Client: The target is a polymerase nucleotidyl transferase domain-containing protein from Candidatus Doudnabacteria: MLTLEEIKKRAIPILKKNDVEFAGIFGSYARGEAGPDSDVDLIVRFGKSANEKSLLDIIHLENELTDAFGTKTDLATEDELHPMIKPQVEKDLVPIYGKR

The starting nanobody is: QVQLVESGGGLVQPGGSLRLSCAASGSIFSINPRGWYRQAPGKQRELVAHIGSGDFRLYADSVKGRFTISRDNAKNTVYLQMNSLKPEDTAVYYCNEPEGGHFRGLRSNPEGYGSWGQGTQVTVSS

Backbone model:
């Protein structure tokens, strides 16, 4: 199981390469409740290329992060969060890259 | 409980256009994320287009540039404008609102989850 610091270290080059302007961890890793089988839950905001991203682009980014972490990664943009859960995610959020 | 009703499907020639509508009722927020999925006979249901609560739109590669998802929050309705239709677009199209109690990633749930409409048939044939 990776630490938050190791997740940050491994994520940054991948996030830069994919035009990510901001990323944060939420869920069990952010709350310190992660176990060996826990997914890494990641929120991102893309930069100038946001409107150029396709579904496969998002899948490839998730796969690259999963490979780097050795653990399944669930990626979302802030817009994808259901309004019902968004406040709790924002409370848990641990920024790892970029400016909010 | 959210109820989703699709309309606008039909039979169209290759190269034609259709506009699908998905009216939602019972949703607390008109800005809830929505998706259009499709299922052809013998295939898994697949994401076609997704619209977030803000300006983010996401498209399957096979439809990008031809389909446009949009919303009218005052009417709690989401649209799918389908242009330059091809025979491979033939499917039942479903409107979806993801479950609001917890997050599930699009990659982890390629067939989608949450609330669904009844579906509307789109057939592209000469």
């Amino acid at each position: 199981m990776l630490t938050l610091e190791e997740i940050k270290k491994r994520a940054i080059p991948i996030l830069k390469k994919n035009d990510v302007e901001f990323a944060g961890i939420f869920g069990s890793y952010a709350r310190g409740e992660a176990g060996p089988d826990s997914d890494v839950d990641l929120i991102v905001r893309f930069g100038k290329s946001a409107n150029e991203k396709s579904l496969l682009d998002i899948i490839h980014l998730e796969n690259e992060l999963t490979d780097a972490f050795g653990t399944k990664t669930d990626l979302a943009t802030e817009d994808e969060l259901h309004p019902m859960i968004k406040p709790q995610v924002e409370k848990d959020l641990v920024p790892i890259y970029g400016k909010r | 409980q959210v109820q989703l009703v699709e309309s606008g499907g039909g039979l169209v020639q290759p190269g034609g256009s259709l506009r699908l509508s998905c009216a939602a009722s019972g949703s607390i927020f008109s800005i809830n994320p929505r998706g259009w999925y499709r299922q052809a006979p013998g295939k898994q249901r697949e994401l076609v287009a997704h619209i977030g609560s803000g300006d983010f739109r996401l498209y399957a590669d096979s439809v990008k540039g031809r389909f446009t998802i949009s919303r009218d929050n005052a009417k709690n309705t989401v649209y799918l404008q389908m242009n330059s239709l091809k025979p491979e677009d033939t499917a039942v199209y479903y409107c979806n609102e993801p479950e609001g109690g917890h997050f599930r990633g699009l990659r982890s749930n390629p067939e989608g989850y949450g609330s669904w409409g009844q579906g509307t048939q789109v057939t592209v044939s000469s």

Where do they meet?

Consultant: Numbering each chain sequentially, the nanobody covers the target's helical Leu55 to Glu62, a strand around Asp74, and the stretch from Asp79 to Pro83. All structures and binding effects here are computed, not measured.

Client: Is leucine in place of CDR1's Ile31 expected to increase affinity?

Consultant: No, a large decrease is expected. Ile31 rests against target Pro83, while the variant has no reliable pose. That contact hardly explains so large a loss.

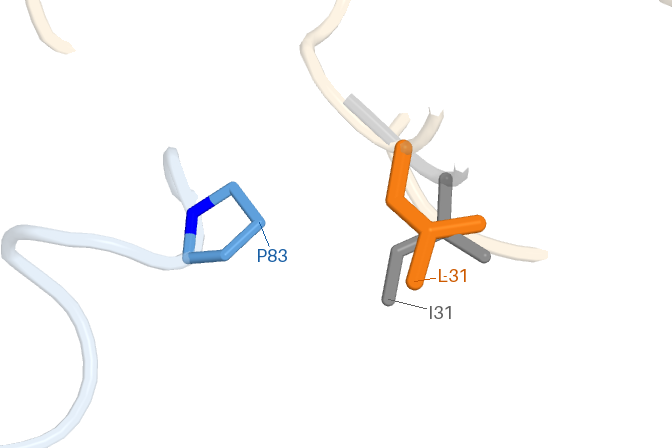
Leucine replacing Ile31 near Pro83, with the old side chain gray, the new orange and target residues blue. In every panel, a dashed line is a polar contact in that particular model; the text counts only contacts that most of the models share.

Client: Tighter or looser with asparagine in place of Gly52 and serine in place of Asp55, in CDR2?

Consultant: Much looser, by prediction. Gly52 grazes target Asp79, and Asp55's backbone hydrogen-bonds to it. The variant cannot be placed confidently, and neither replacement can be singled out.

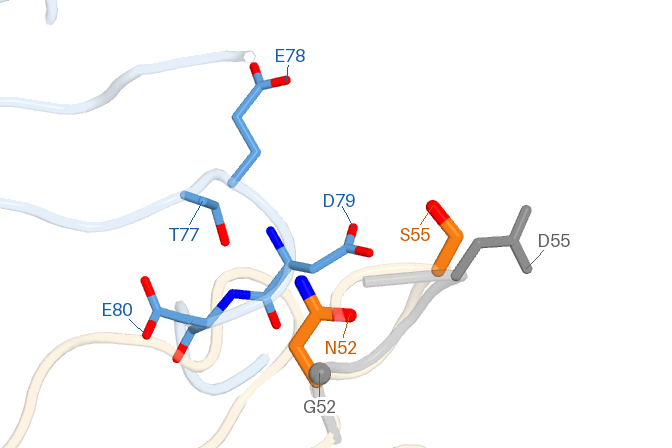
Asn52 and Ser55 overlaid on the earlier pose, near target Asp79 and Glu80.

Client: Is the binder improved by phenylalanine in place of CDR3's Gly101?

Consultant: It appears so in the model, making this the current lead. Glycine only brushes target Met84 and Ile85. The ring packs against target Phe26, Leu81 and Ile85, probably burying that hydrophobic patch, and takes over some contacts from binder Phe103.

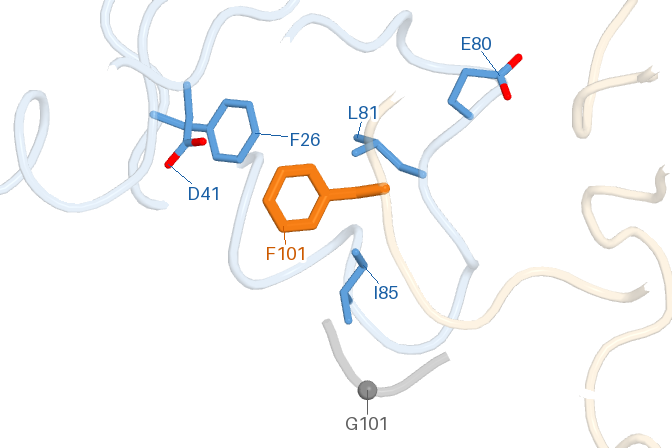
Phenylalanine replacing Gly101, beside target Phe26, Leu81 and Ile85.

Client: Which way does affinity move with arginine in place of CDR2's Leu58 and methionine in place of Phe101?

Consultant: Sharply downward, in the prediction, with no dependable pose. Leu58 lies against target Leu55 and Ile58, where a charge may fit poorly, but Phe101 loses its ring too.

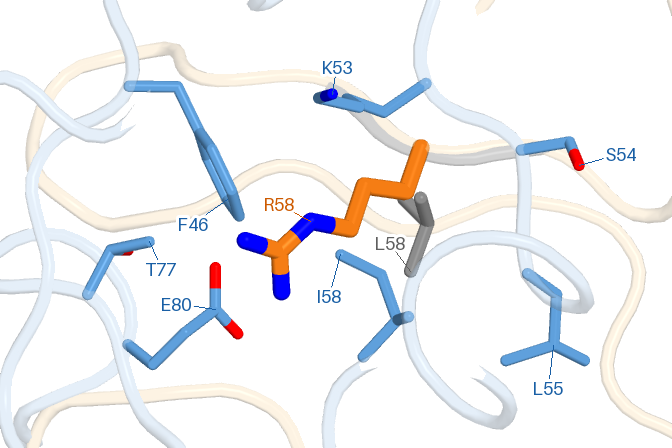
Arginine replacing Leu58, overlaid on the earlier pose near target Leu55 and Ile58.

Client: Should aspartate in place of CDR2's Ser53 increase affinity?

Consultant: No, a large drop is expected. The backbone bond to target Asp79 survives, but serine's side-chain bond goes. Repulsion from Asp79 plausibly outweighs a new salt bridge to target Lys86, and binder Arg104 also loses contacts.

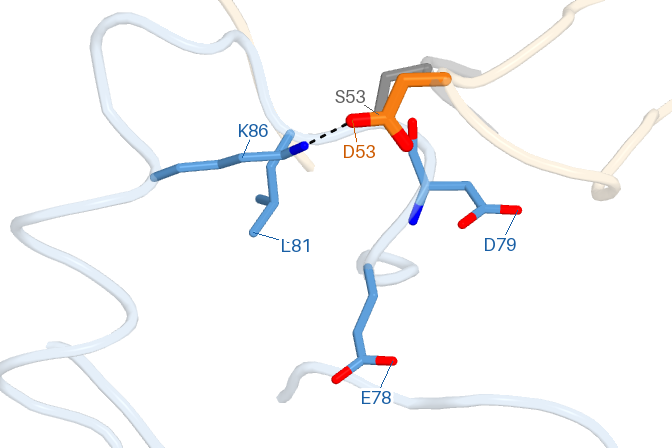
Aspartate replacing Ser53, near target Asp79 and Lys86.

Client: Tighter or looser with glutamine in place of CDR3's Arg107?

Consultant: Looser, the model says. Arginine packs against target Ile59 and forms a salt bridge with Glu62. Glutamine merely skims Ile59, so losing both interactions is the likely cost.

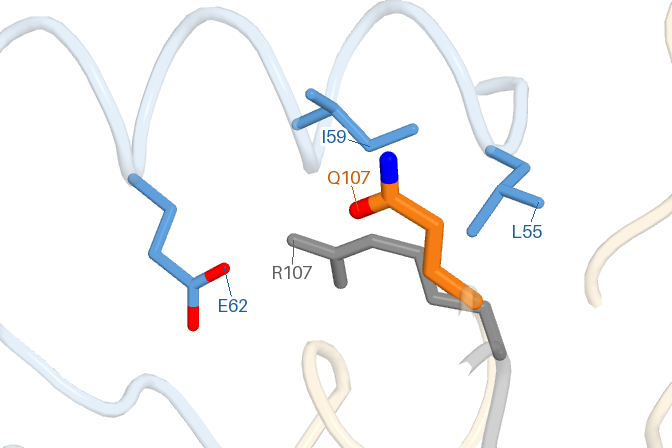
Glutamine replacing Arg107, near target Ile59 and Glu62.

Client: Do methionine in place of Gly52 and tyrosine in place of Phe56, both in CDR2, improve the binder?

Consultant: It appears not; predicted binding worsens greatly, and the pose becomes uncertain. Gly52 sits by target Asp79 and Glu80, and Phe56 against Phe46, Ala50 and Thr77. Either larger side chain might crowd the site.

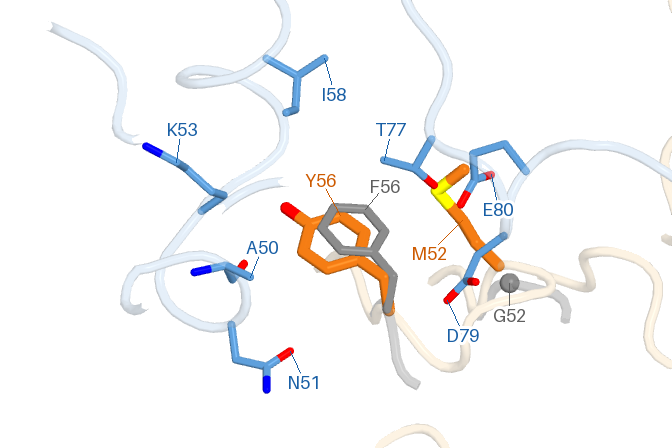
Met52 and Tyr56 overlaid on the earlier pose, near target Ala50, Thr77 and Asp79.

Client: Where does affinity go with glycine in place of both Asp55 and Phe101?

Consultant: Far downward, as modelled, without a trustworthy pose. This removes the ring's hydrophobic packing and may loosen the backbone that bonds to target Asp79, though the effects cannot be separated.

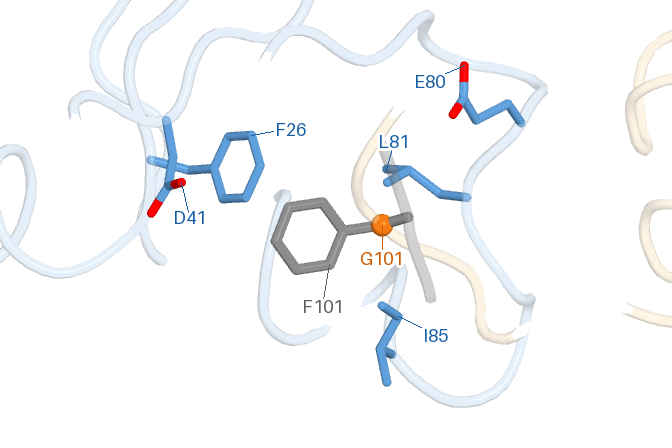
Glycine replacing Phe101, near target Phe26, Leu81 and Ile85.

Client: Is glycine in place of Ser53 expected to raise affinity?

Consultant: No, essentially no change is expected, and the current lead stays. The backbone bond to target Asp79 persists without serine's hydroxyl, suggesting that the hydroxyl is dispensable.

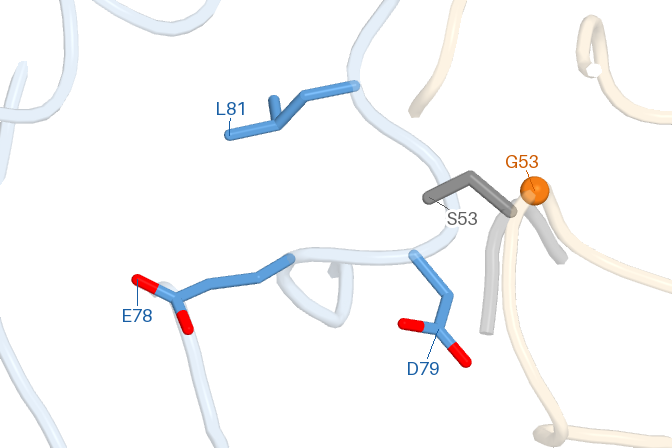
Glycine replacing Ser53, beside target Asp79.

Client: Tighter or looser with threonine in place of CDR3's His102?

Consultant: Tighter, by prediction, so this becomes the current lead. Both residues pack against target Asp74. Binder Arg104 now does too, and Arg57's backbone bonds to target Asn51, so the smaller side chain may let the interface settle differently.

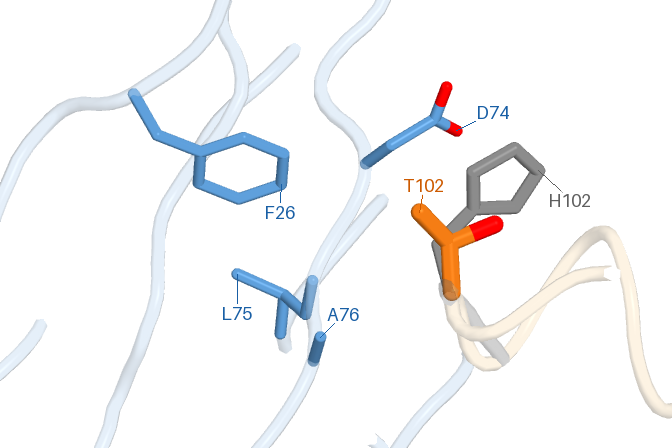
Threonine replacing His102, beside target Asp74.

Client: Is the binder improved by leucine in place of CDR2's Gly54?

Consultant: It appears not; modelled binding worsens considerably. Leucine keeps the backbone bond to target Asp79 and adds packing there, but Arg57's bond to target Asn51 goes. The loop may need glycine's flexibility.

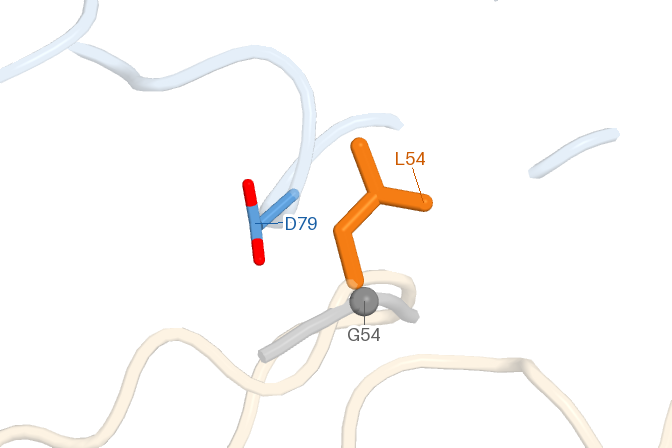
Leucine replacing Gly54, beside target Asp79.

Client: Which way does affinity move with leucine in place of Phe56 and phenylalanine in place of CDR3's Leu106?

Consultant: Steeply downward, the model predicts, with no settled pose. Phe56 has a broad footprint, from target Phe46 to Glu80, whereas Leu106 only grazes Glu80. Either change could be responsible.

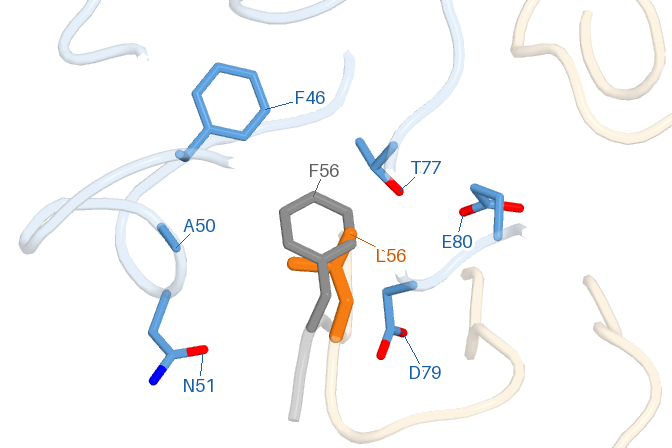
Leucine replacing Phe56, near target Phe46, Ala50 and Thr77.

Client: Should lysine in place of Leu106 increase affinity?

Consultant: No, a large decrease is expected, and no convincing pose emerges. Leucine's faint contact with target Glu80 doesn't explain that; perhaps it supports CDR3's shape.

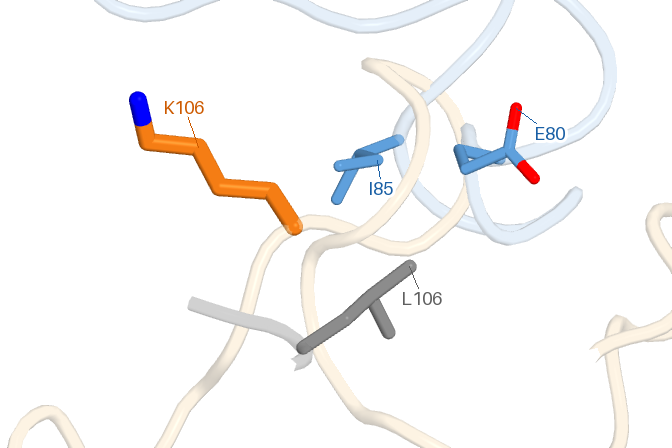
Lysine replacing Leu106, overlaid on the earlier pose near target Glu80 and Ile85.

Client: Tighter or looser with isoleucine in place of CDR1's Asn32?

Consultant: Neither, really, in the prediction, so it isn't kept. Asparagine by now only brushes target His82 and Pro83, and isoleucine makes no lasting contact, so little seems at stake.

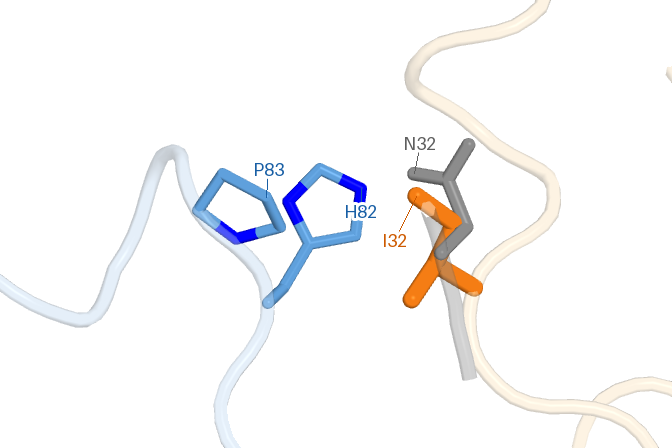
Isoleucine replacing Asn32, near target His82 and Pro83.

Client: Does aspartate in place of Arg107 improve the binder?

Consultant: It appears not; predicted binding is far worse. Aspartate touches target Leu55 and Ile59 but loses the salt bridge to Glu62. A negative charge probably suits neither the hydrophobic pair nor the nearby acid.

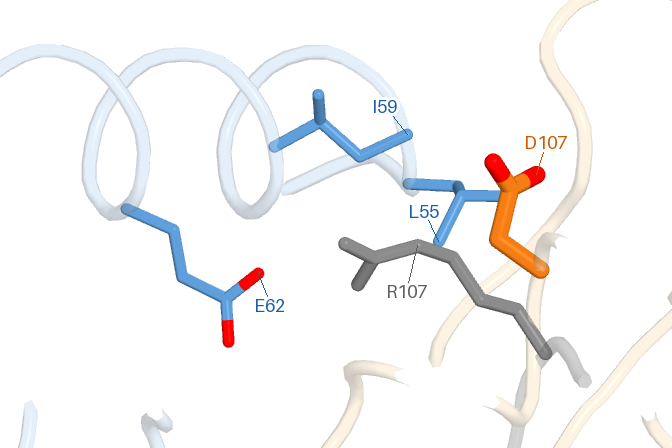
Aspartate replacing Arg107, near target Leu55, Ile59 and Glu62.

Client: Where does affinity go with glutamate in place of CDR2's Tyr59 and alanine in place of Thr102?

Consultant: A long way down, as computed, leaving the pose unresolved. Tyr59 pairs backbone to backbone with target Leu55, and Thr102 packs against target Asp74. This round cannot show which matters more.

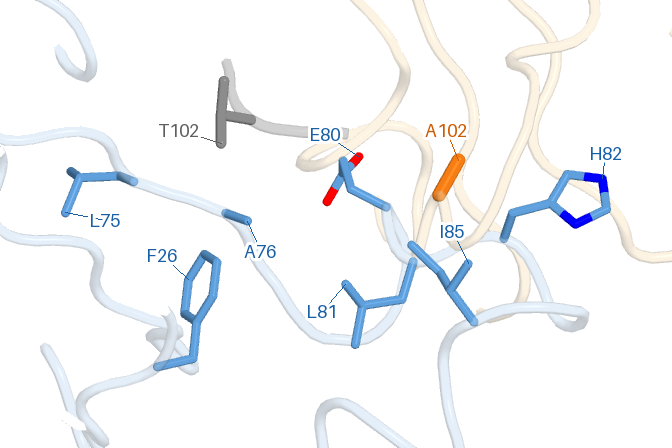
Alanine replacing Thr102, overlaid on the earlier pose near target Phe26, Leu75 and Ala76.

Client: Are asparagine in place of Gly52 and tyrosine in place of Arg107 expected to increase affinity?

Consultant: Yes, an increase is expected, and the pair enters the current lead. Where glycine hardly reaches, asparagine hydrogen-bonds to target Thr77 and Glu80. Tyrosine trades the salt bridge for a hydrogen bond to target Glu62 and covers Leu55 as well as Ile59. Both look useful, so Asn52's earlier poor showing may reflect Ser55 or the different background.

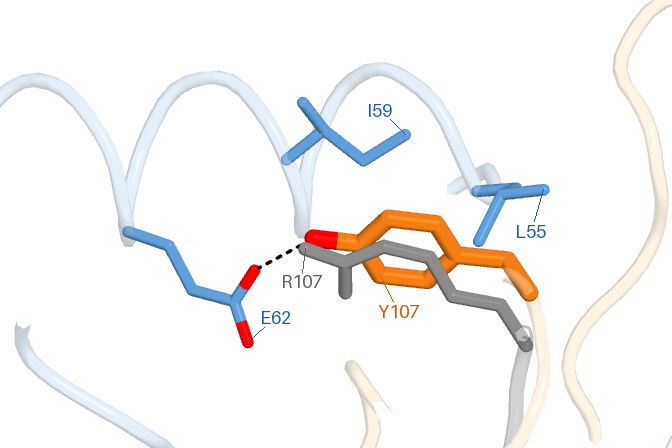
Tyrosine replacing Arg107, beside target Leu55, Ile59 and Glu62.

Client: Tighter or looser with aspartate in place of Ile31?

Consultant: Neither, really, by prediction, and the current lead stands. Neither residue holds a steady target contact in this design, which probably explains the tolerance.

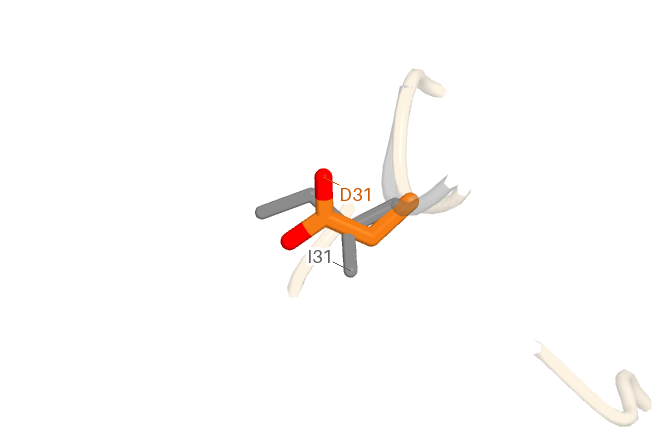
Aspartate replacing Ile31, with no target residue close enough to draw.

Client: Is the binder improved by glycine in place of Asn52?

Consultant: It appears not; modelled binding worsens. The hydrogen bonds to target Thr77 and Glu80 vanish, although binder Gly54 and Asp55 regain backbone bonds to target Asp79. This isolates a contribution from Asn52; tyrosine's own share remains unknown.

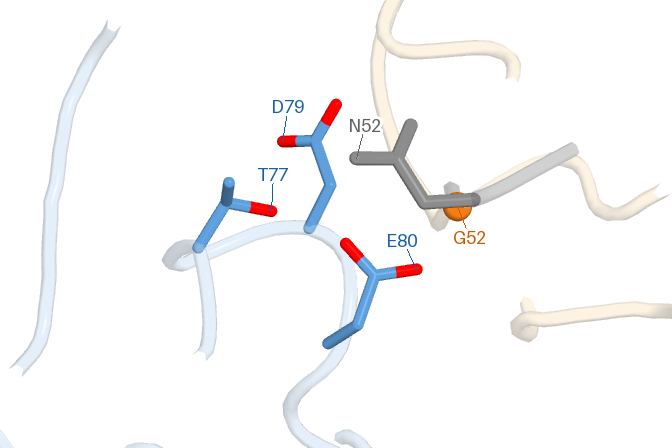
Glycine replacing Asn52, near target Thr77, Asp79 and Glu80.

Client: Which design is best overall?

Consultant: The one carrying Asn52, Phe101, Thr102 and Tyr107, predicted to bind far better than the start, with a confidently modelled interface: QVQLVESGGGLVQPGGSLRLSCAASGSIFSINPRGWYRQAPGKQRELVAHINSGDFRLYADSVKGRFTISRDNAKNTVYLQMNSLKPEDTAVYYCNEPEGFTFRGLYSNPEGYGSWGQGTQVTVSS

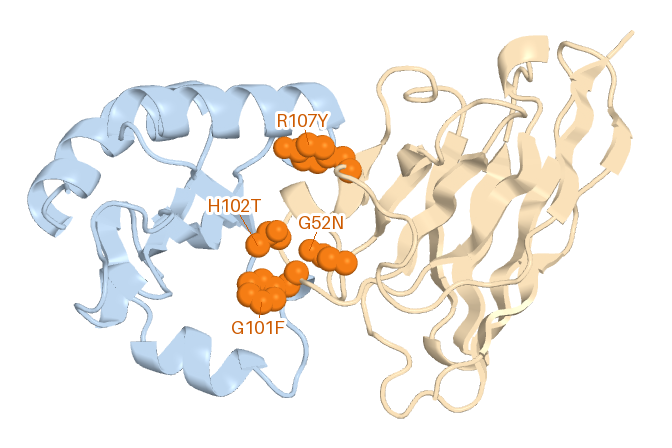
The final complex, target pale blue and binder pale orange, with changed side chains as orange spheres.

Client: So what does this target want?

Consultant: The predictions favor an aromatic ring at binder position 101 against target Phe26, Leu81 and Ile85, threonine over histidine at 102, and asparagine at 52 bonding to target Thr77 and Glu80. At 107, they favor a large side chain that covers target Ile59 and bonds to Glu62.

The modelled interface also rests on binder Phe56, Leu58 and Phe103 for packing, Arg104 for salt bridges to target Glu62 and Asp74, and backbone bonds from binder Ser53, Tyr59 and Phe103 to target Asp79, Leu55 and Leu75, respectively. In the binder, the predictions argue against acids at 53 or 107, bulk at 54 and lysine at 106, while the CDR1 replacements offer no gain.